# Nanobody designs against serine O-acetyltransferase from Segatella copri

Target sequence: MYKNQFGPGLYIMHYGTIVVNPLCRIGINCNINADVNIGMGGSIIGNDCYISPGVKIVKPVHIGNHVVIGANAVVTKDIPDDCMVVGIPAKIIKRFDHNIQQWVKV

Starting nanobody (numbered sequentially along the chain): QVQLQESGGGLVQAGGSLRLSCAVSGITISTYNMYWYRQAPGKQRELVAIILINGTLLYADSAKGRFTISRDNTKNTVYLQMDNLKPEDTAVYYCNAQNDDGDYWGQGTQVTVSS

A model of the two together, with the target as the first chain:
């Protein structure tokens, strides 16, 4: 039996190679850009995530909702809801503050 | 049974070099992502370098330009060449292998960089 790995609203903005391990599950309204690799071991990615070009998810991780992953970041650890991460390894640089509806430096 | 055995650690002066080896048995490294991690006292374990199955090399920002990961599939061994070492590189260095089937860690090798 074939099962859908992606929730509704998947948006692919640019052509390019996108690799998603069949064990991965990705929520609704996610944006996945070119040269993204969501790799081995199966990851769970929540809703409303933005995965920038060149991102490599190289460990099985749980990524929450409303997460922004910056270009060429390498993800090795879980990412909570409402985080913006960059770098190698990916580190949180902002959190979304719902009281003021803005991304705030950490 | 799977074993990852790191070696090549030791005491070195700042500015010096070391080459770490990770000899692997029980799995074939060409079908795994291979990683080097390190952990300094009182700190969380952190990524140093990756060689993906397809040969892509990825380096932590702290390691770029100084460290080189490589592998020799015929010897089933992964290496970390560390140049221009600094006291802040002092840590236990761990080899790690992961794919869909398994996640294996070595016991670590101590690297100590003195001023």
């Amino acid at each position: 039996m074939y099962k859908n790995q992606f929730g509704p609203g998947l948006y692919i903005m640019h052509y390019g190679t996108i690799v998603v391990n069949p064990l991965c599950r990705i929520g609704i309204n996610c944006n996945i850009n070119a040269d993204v690799n969501i790799g081995m071991g199966g990851s769970i990615i929540g809703n409303d995530c933005y995965i920038s070009p060149g991102v490599k998810i190289v460990k099985p991780v749980h990524i929450g909702n409303h997460v922004v992953i910056g270009a060429n970041a390498v993800v090795t650890k879980d990412i909570p809801d409402d985080c913006m991460v960059v770098g190698i390894p990916a580190k949180i640089i902002k959190r979304f503050d719902h009281n003021i509806q803005q991304w705030v430096k950490v | 049974q799977v074993q990852l055995q790191e070696s090549g650690g030791g005491l070195v002066q700042a500015g010096g070099s070391l080459r770490l080896s990770c000899a692997v048995s029980g799995i074939t490294i060409s079908t795994y992502n291979m990683y080097w991690y390190r952990q300094a006292p009182g700190k969380q374990r952190e990524l140093v370098a990756i060689i993906l199955i397809n040969g892509t090399l990825l380096y932590a920002d702290s390691a770029k330009g100084r460290f080189t990961i490589s592998r020799d599939n015929t010897k089933n061994t992964v290496y970390l060449q560390m140049d221009n070492l600094k006291p802040e590189d002092t840590a236990v260095y761990y080899c790690n292998a992961q794919n869909d089937d398994g996640d294996y860690w070595g016991q670590g090798t101590q690297v100590t960089v003195s001023s």

All structures and effects on binding were computed in silico rather than measured.

## 1. Y35->F

Binder Y35, in CDR1, packed against target V58 and K59 and formed a hydrogen bond with the V58 backbone. Y35->F raised the predicted affinity, and this design became the current lead. Phenylalanine gave up the hydrogen bond but kept the packing. The ring therefore appeared to matter more than the hydroxyl, whose bond may not have repaid the cost of shedding water.

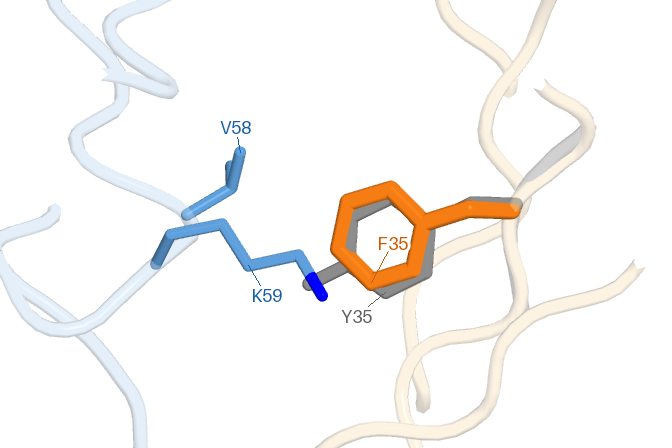
Y35->F beside target V58 and K59, with the old side chain in gray, the new one in orange and target residues in blue. These views use one predicted model apiece and draw its polar contacts as dashes; the description keeps to bonds found in a majority of the models.

## 2. F35->L

The F35 ring of the current lead rested on target V58 and K59. F35->L was judged a large loss for predicted binding. No reliable pose was obtained, so contacts could not be assigned. Leucine is also hydrophobic, which suggested that the site needed the size or flat shape of the ring as well.

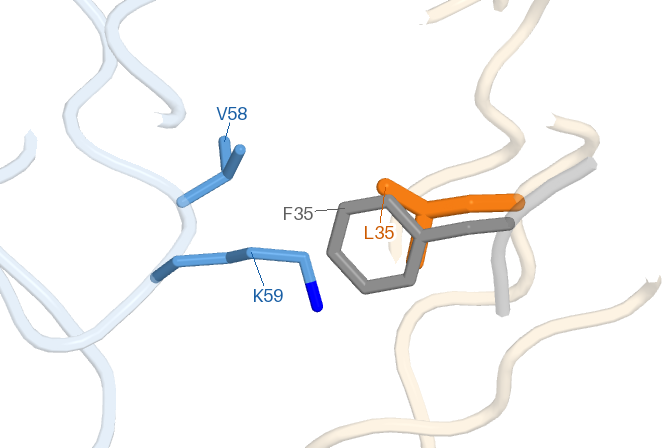
F35->L beside target V58 and K59.

## 3. F35->M

This mutation placed a flexible thioether where binder F35 had met target V58 and K59. In the modelled complex, the variant bound less favorably than the current lead. M35 still reached V58 and K59, but binder N99 left target M40, while binder Q44 and R45 gained hydrogen bonds to target K77. The binder may have settled differently without a rigid ring to support it.

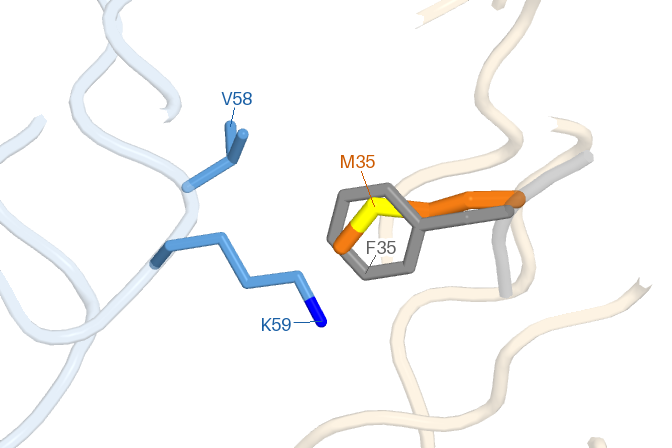
F35->M beside target V58 and K59.

## 4. F35->T

A small, polar threonine replaced the binder ring that lay against target V58 and K59. Computed affinity decreased sharply relative to the current lead. T35 held no stable contact, probably because it was too short. New framework interactions, including a salt bridge from binder E46 to target K91, did not compensate.

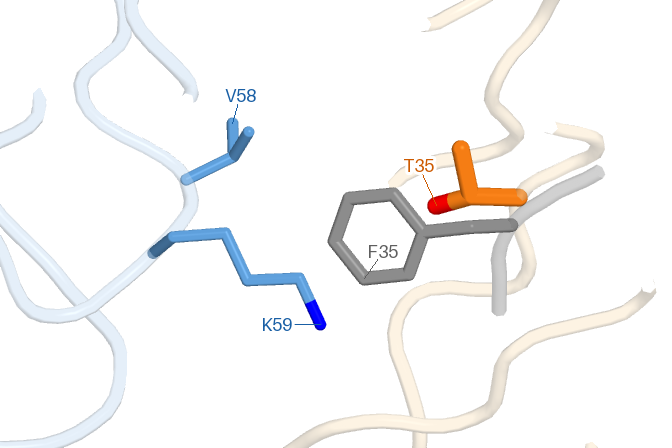
F35->T beside target V58 and K59.

## 5. Y59->V

Binder Y59, in CDR2, only grazed target I88. Predicted engagement of the target intensified with Y59->V, which was carried forward into the current lead. Valine was just as peripheral, but binder L52 now packed against target V58, and binder D61 added packing and a further backbone-directed hydrogen bond at target I88. The benefit was probably indirect, arising from how nearby residues sat.

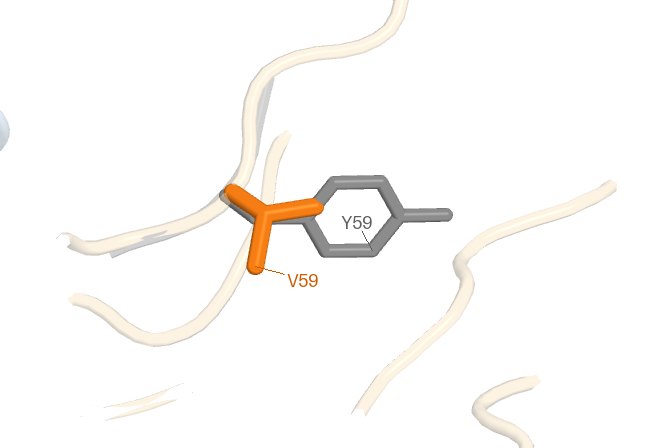
Y59->V, with no target residue near enough to be drawn.

## 6. V59->F/D100->N

Binder V59 lay at the fringe of target I88, and D100, in CDR3, formed hydrogen bonds with target N21 and the G41 backbone. Together, the mutations lowered the predicted affinity. N100 kept the G41 bond and packed against target L23 but lost N21. F59 remained peripheral, and binder D61 gave up its recently gained I88 contacts. Either the missing carboxylate or the return of a ring at position 59 could have been responsible.

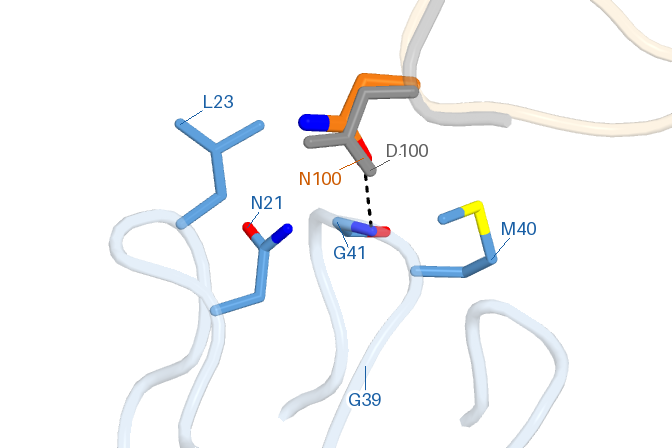
D100->N among target N21, L23, G39, M40 and G41.

## 7. I50->M

Binder I50, in CDR2, packed against target V58. I50->M amounted to a major loss for modelled binding. Methionine still touched that valine, but binder L58 separated from target V74. A longer, unbranched side chain may have disturbed the neighboring hydrophobic packing that compact isoleucine allowed.

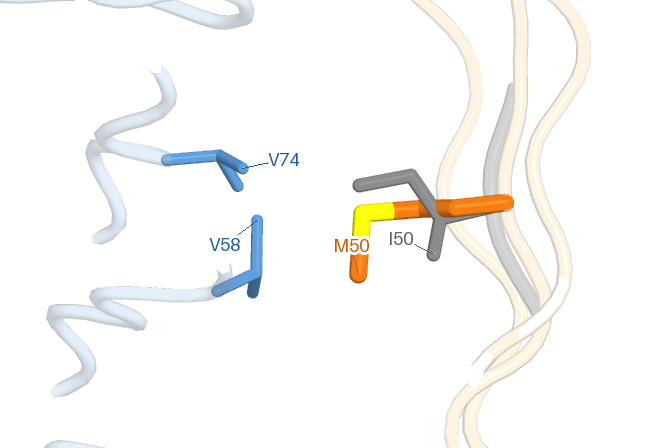
I50->M beside target V58 and V74.

## 8. N33->Y/L58->G

Binder N33, in CDR1, made only slight contact with target M40 and V58, whereas binder L58, in CDR2, packed against target K56 and V74. The double mutant was predicted to bind far less favorably than the current lead. Y33 formed a hydrogen bond with target N37 and packed against G39, M40 and V58, but G58 had no lasting contact. Binder L52 moved from target V58 to K56, and the salt bridge from binder D103 to target K59 broke. Lost leucine packing and crowding by tyrosine were both plausible causes and could not be separated.

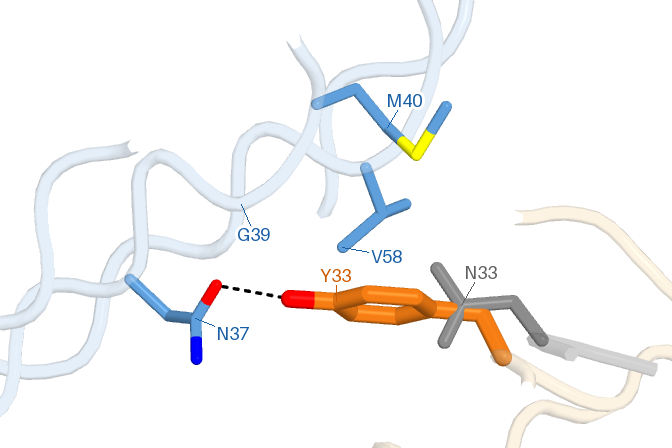
N33->Y among target N37, G39, M40 and V58.

## 9. L52->F

Binder L52, in CDR2, lay against target V58. With L52->F, computed affinity fell well below that of the current lead. The ring still contacted V58, but binder L58 lost target K56 and V74, and binder Q98 lost target P60. The extra bulk probably pushed adjacent parts of the interface apart.

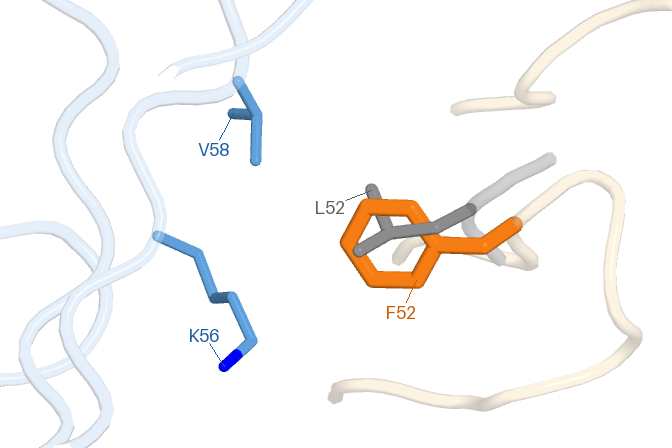
L52->F beside target K56 and V58.

## 10. N96->I

Binder N96, in CDR3, formed a hydrogen bond with target K59. Modelled engagement of the target waned markedly with N96->I. Isoleucine, which cannot accept a side-chain hydrogen bond, found no steady partner. Binder Y37 also lost its packing on target K59, and binder Q98 lost its K59 hydrogen bond and P60 packing. Asparagine may thus have held the lysine in place for its other partners.

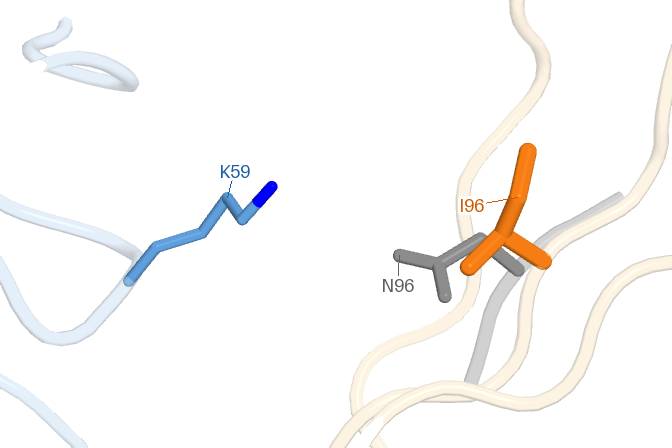
N96->I beside target K59.

## 11. I50->E/V59->I

Binder I50 contacted target V58, while binder V59 only brushed target I88. This pair of mutations greatly lowered the predicted affinity, and no dependable pose emerged. Placing a charged glutamate against a valine was the likelier cause, since the change at position 59 was conservative, but neither mutation was tested alone.

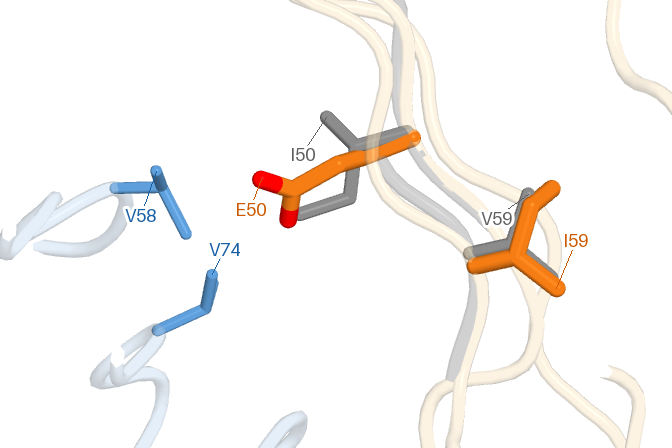
I50->E/V59->I near target V58 and V74, with the variant superposed on the earlier design's pose.

## 12. N33->D/D100->E

Binder N33 skirted target M40 and V58, and binder D100 linked target N21 to the G41 backbone through hydrogen bonds. The combination counted as a loss for predicted binding. E100 retained N21 and packed against M40 but lost the G41 bond. D33 only grazed M40, and binder Q98 left target P60. Glutamate may have been too long for this polar site, although the added charge at position 33 could also have contributed.

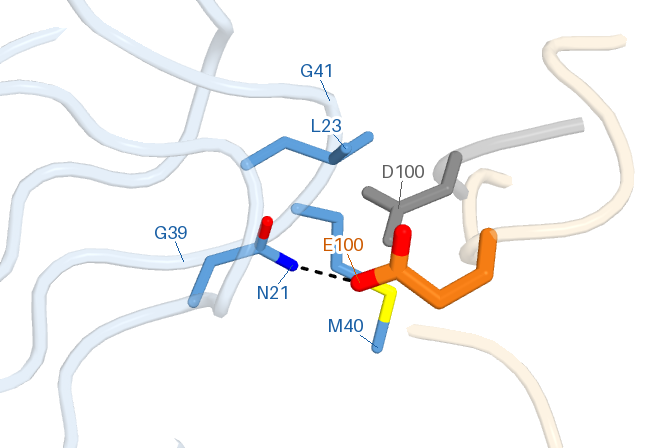
D100->E among target N21, L23, G39, M40 and G41.

## 13. D100->S

Here binder D100, hydrogen-bonded to target N21 and the G41 backbone, was changed on its own. In the computed complex, the serine variant bound less favorably than the current lead. S100 kept the G41 bond but lost N21. Of the residues tried at this position, only aspartate bonded to both, suggesting that its length and carboxylate together suited the site.

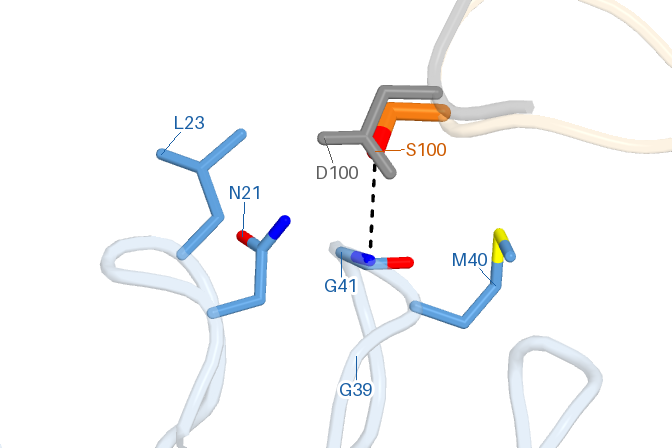
D100->S among target N21, L23, G39, M40 and G41.

## 14. V59->M/D103->E

Binder V59 sat at the edge of target I88, and binder D103, in CDR3, formed a salt bridge with target K59. Predicted affinity increased relative to the current lead, and both mutations were carried forward. E103 preserved the salt bridge, and M59 stayed peripheral. Binder N33 gained a hydrogen bond to the target V58 backbone, while binder Y37 and I50 lost their packing on target K59 and V58, respectively. The longer acid may have allowed a better fit, but the gain could not be assigned to either mutation.

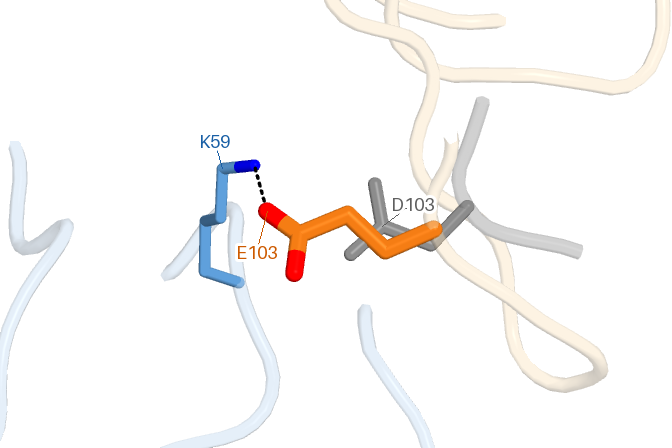
D103->E beside target K59.

## 15. F35->D

In the updated lead, binder F35 still packed against target V58 and K59. Predicted engagement of the target weakened greatly with F35->D. Aspartate formed a salt bridge with K59, but the ring's packing was gone, as was the bond from binder N33 to the target V58 backbone. A charge pair apparently could not substitute for a broad nonpolar surface over the valine and the lysine's hydrocarbon chain.

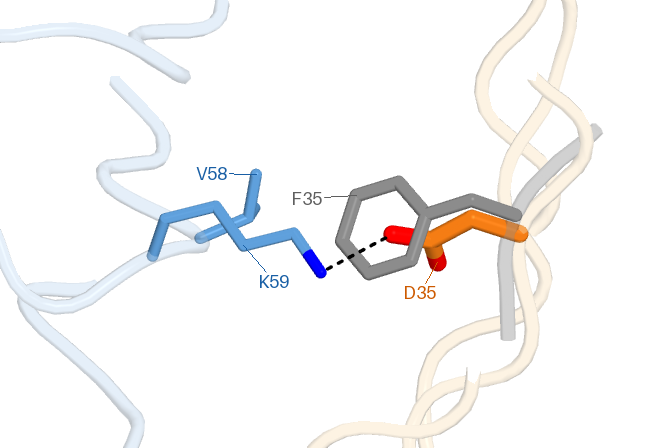
F35->D beside target V58 and K59.

## 16. Q98->L

Binder Q98, in CDR3, packed against target K59 and P60 in the current lead. Q98->L lowered the modelled affinity. Leucine kept K59 but exchanged P60 for target M40, and binder Y37 and I50 regained their earlier packing. These contacts did not readily explain the decline, though a polar amide may have been better tolerated beside the charged lysine.

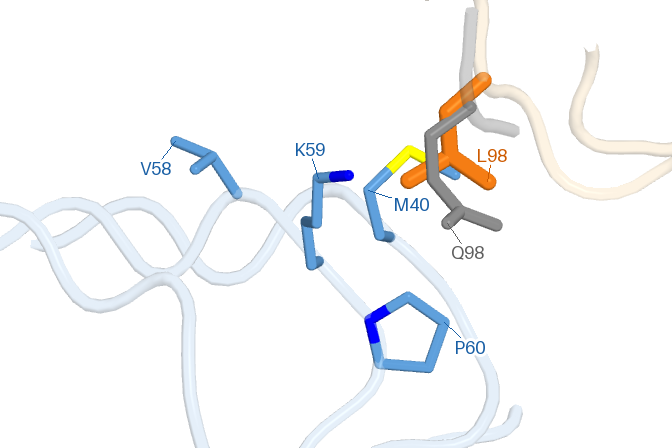
Q98->L among target M40, V58, K59 and P60.

## 17. L52->A

This mutation trimmed binder L52, which contacted target V58, to a methyl group. It represented a severe loss for predicted binding, and the complex could not be modelled with confidence. Alanine was probably too small to cover the valine. Taken with the phenylalanine design, this pointed to a narrow size preference.

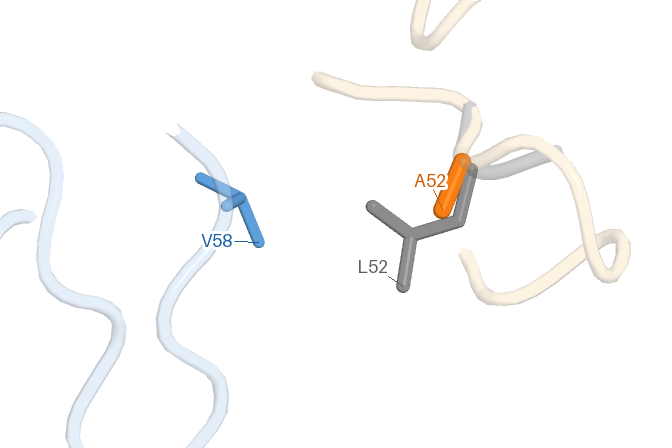
L52->A beside target V58, with the variant superposed on the earlier design's pose.

## 18. L52->F

The leucine against target V58 was again changed to phenylalanine, now in the lead carrying M59 and E103. The modelled variant bound much less favorably than the current lead. F52 kept its V58 contact, but binder L58 lost target K56, and binder N33 traded its bond to the target V58 backbone for packing on M40. A similar penalty in both backgrounds supported the inference that the ring was too bulky.

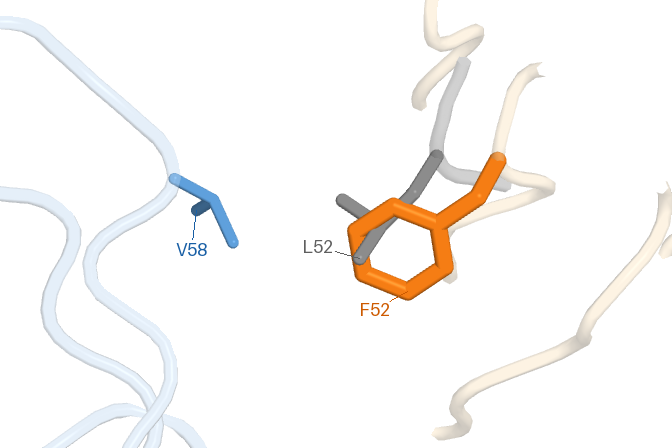
L52->F beside target V58.

## Final design and preferences of the target

The best design overall was design 14, which differed from the start by Y35->F/Y59->M/D103->E. It was predicted to bind far more favorably than the starting nanobody, with a confidently modelled interface.

Final sequence: QVQLQESGGGLVQAGGSLRLSCAVSGITISTYNMFWYRQAPGKQRELVAIILINGTLLMADSAKGRFTISRDNTKNTVYLQMDNLKPEDTAVYYCNAQNDDGEYWGQGTQVTVSS

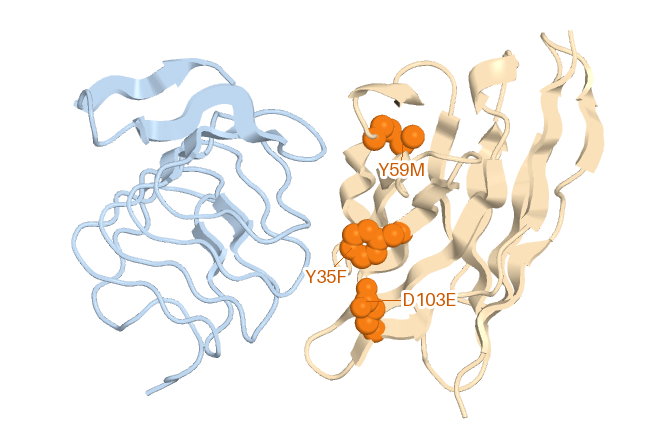
The final complex, with the target in pale blue, the binder in pale orange and side chains that differ from the start as orange spheres.

The predictions favored a closely fitted hydrophobic surface around the target loop bearing V58 and K59. Phenylalanine was preferred at binder position 35, and leucine, between alanine and phenylalanine in size, at 52. Isoleucine was preferred at 50, even though its direct contact was absent from the final model. Binder L58 extended this surface to target K56 and V74, while binder L47 and D61, neither of which was varied, held target P89 and I88.

Around this core, the predictions favored specific polar partners. Target K59 was best served by a hydrogen-bond acceptor at binder position 96, glutamine at 98 and an acid at 103. Aspartate at binder position 100 suited target N21 and the G41 backbone, and binder N33 bonded to the target V58 backbone. The better designs carried a nonaromatic valine or methionine at peripheral binder position 59.

The changes to avoid, by these predictions, were removing the ring at 35, enlarging or shrinking 52, lengthening or charging 50, making 96 or 98 hydrophobic, and replacing the aspartate at 100. New contacts, even salt bridges, did not rescue designs in which the fit around target V58 and K59 had been lost.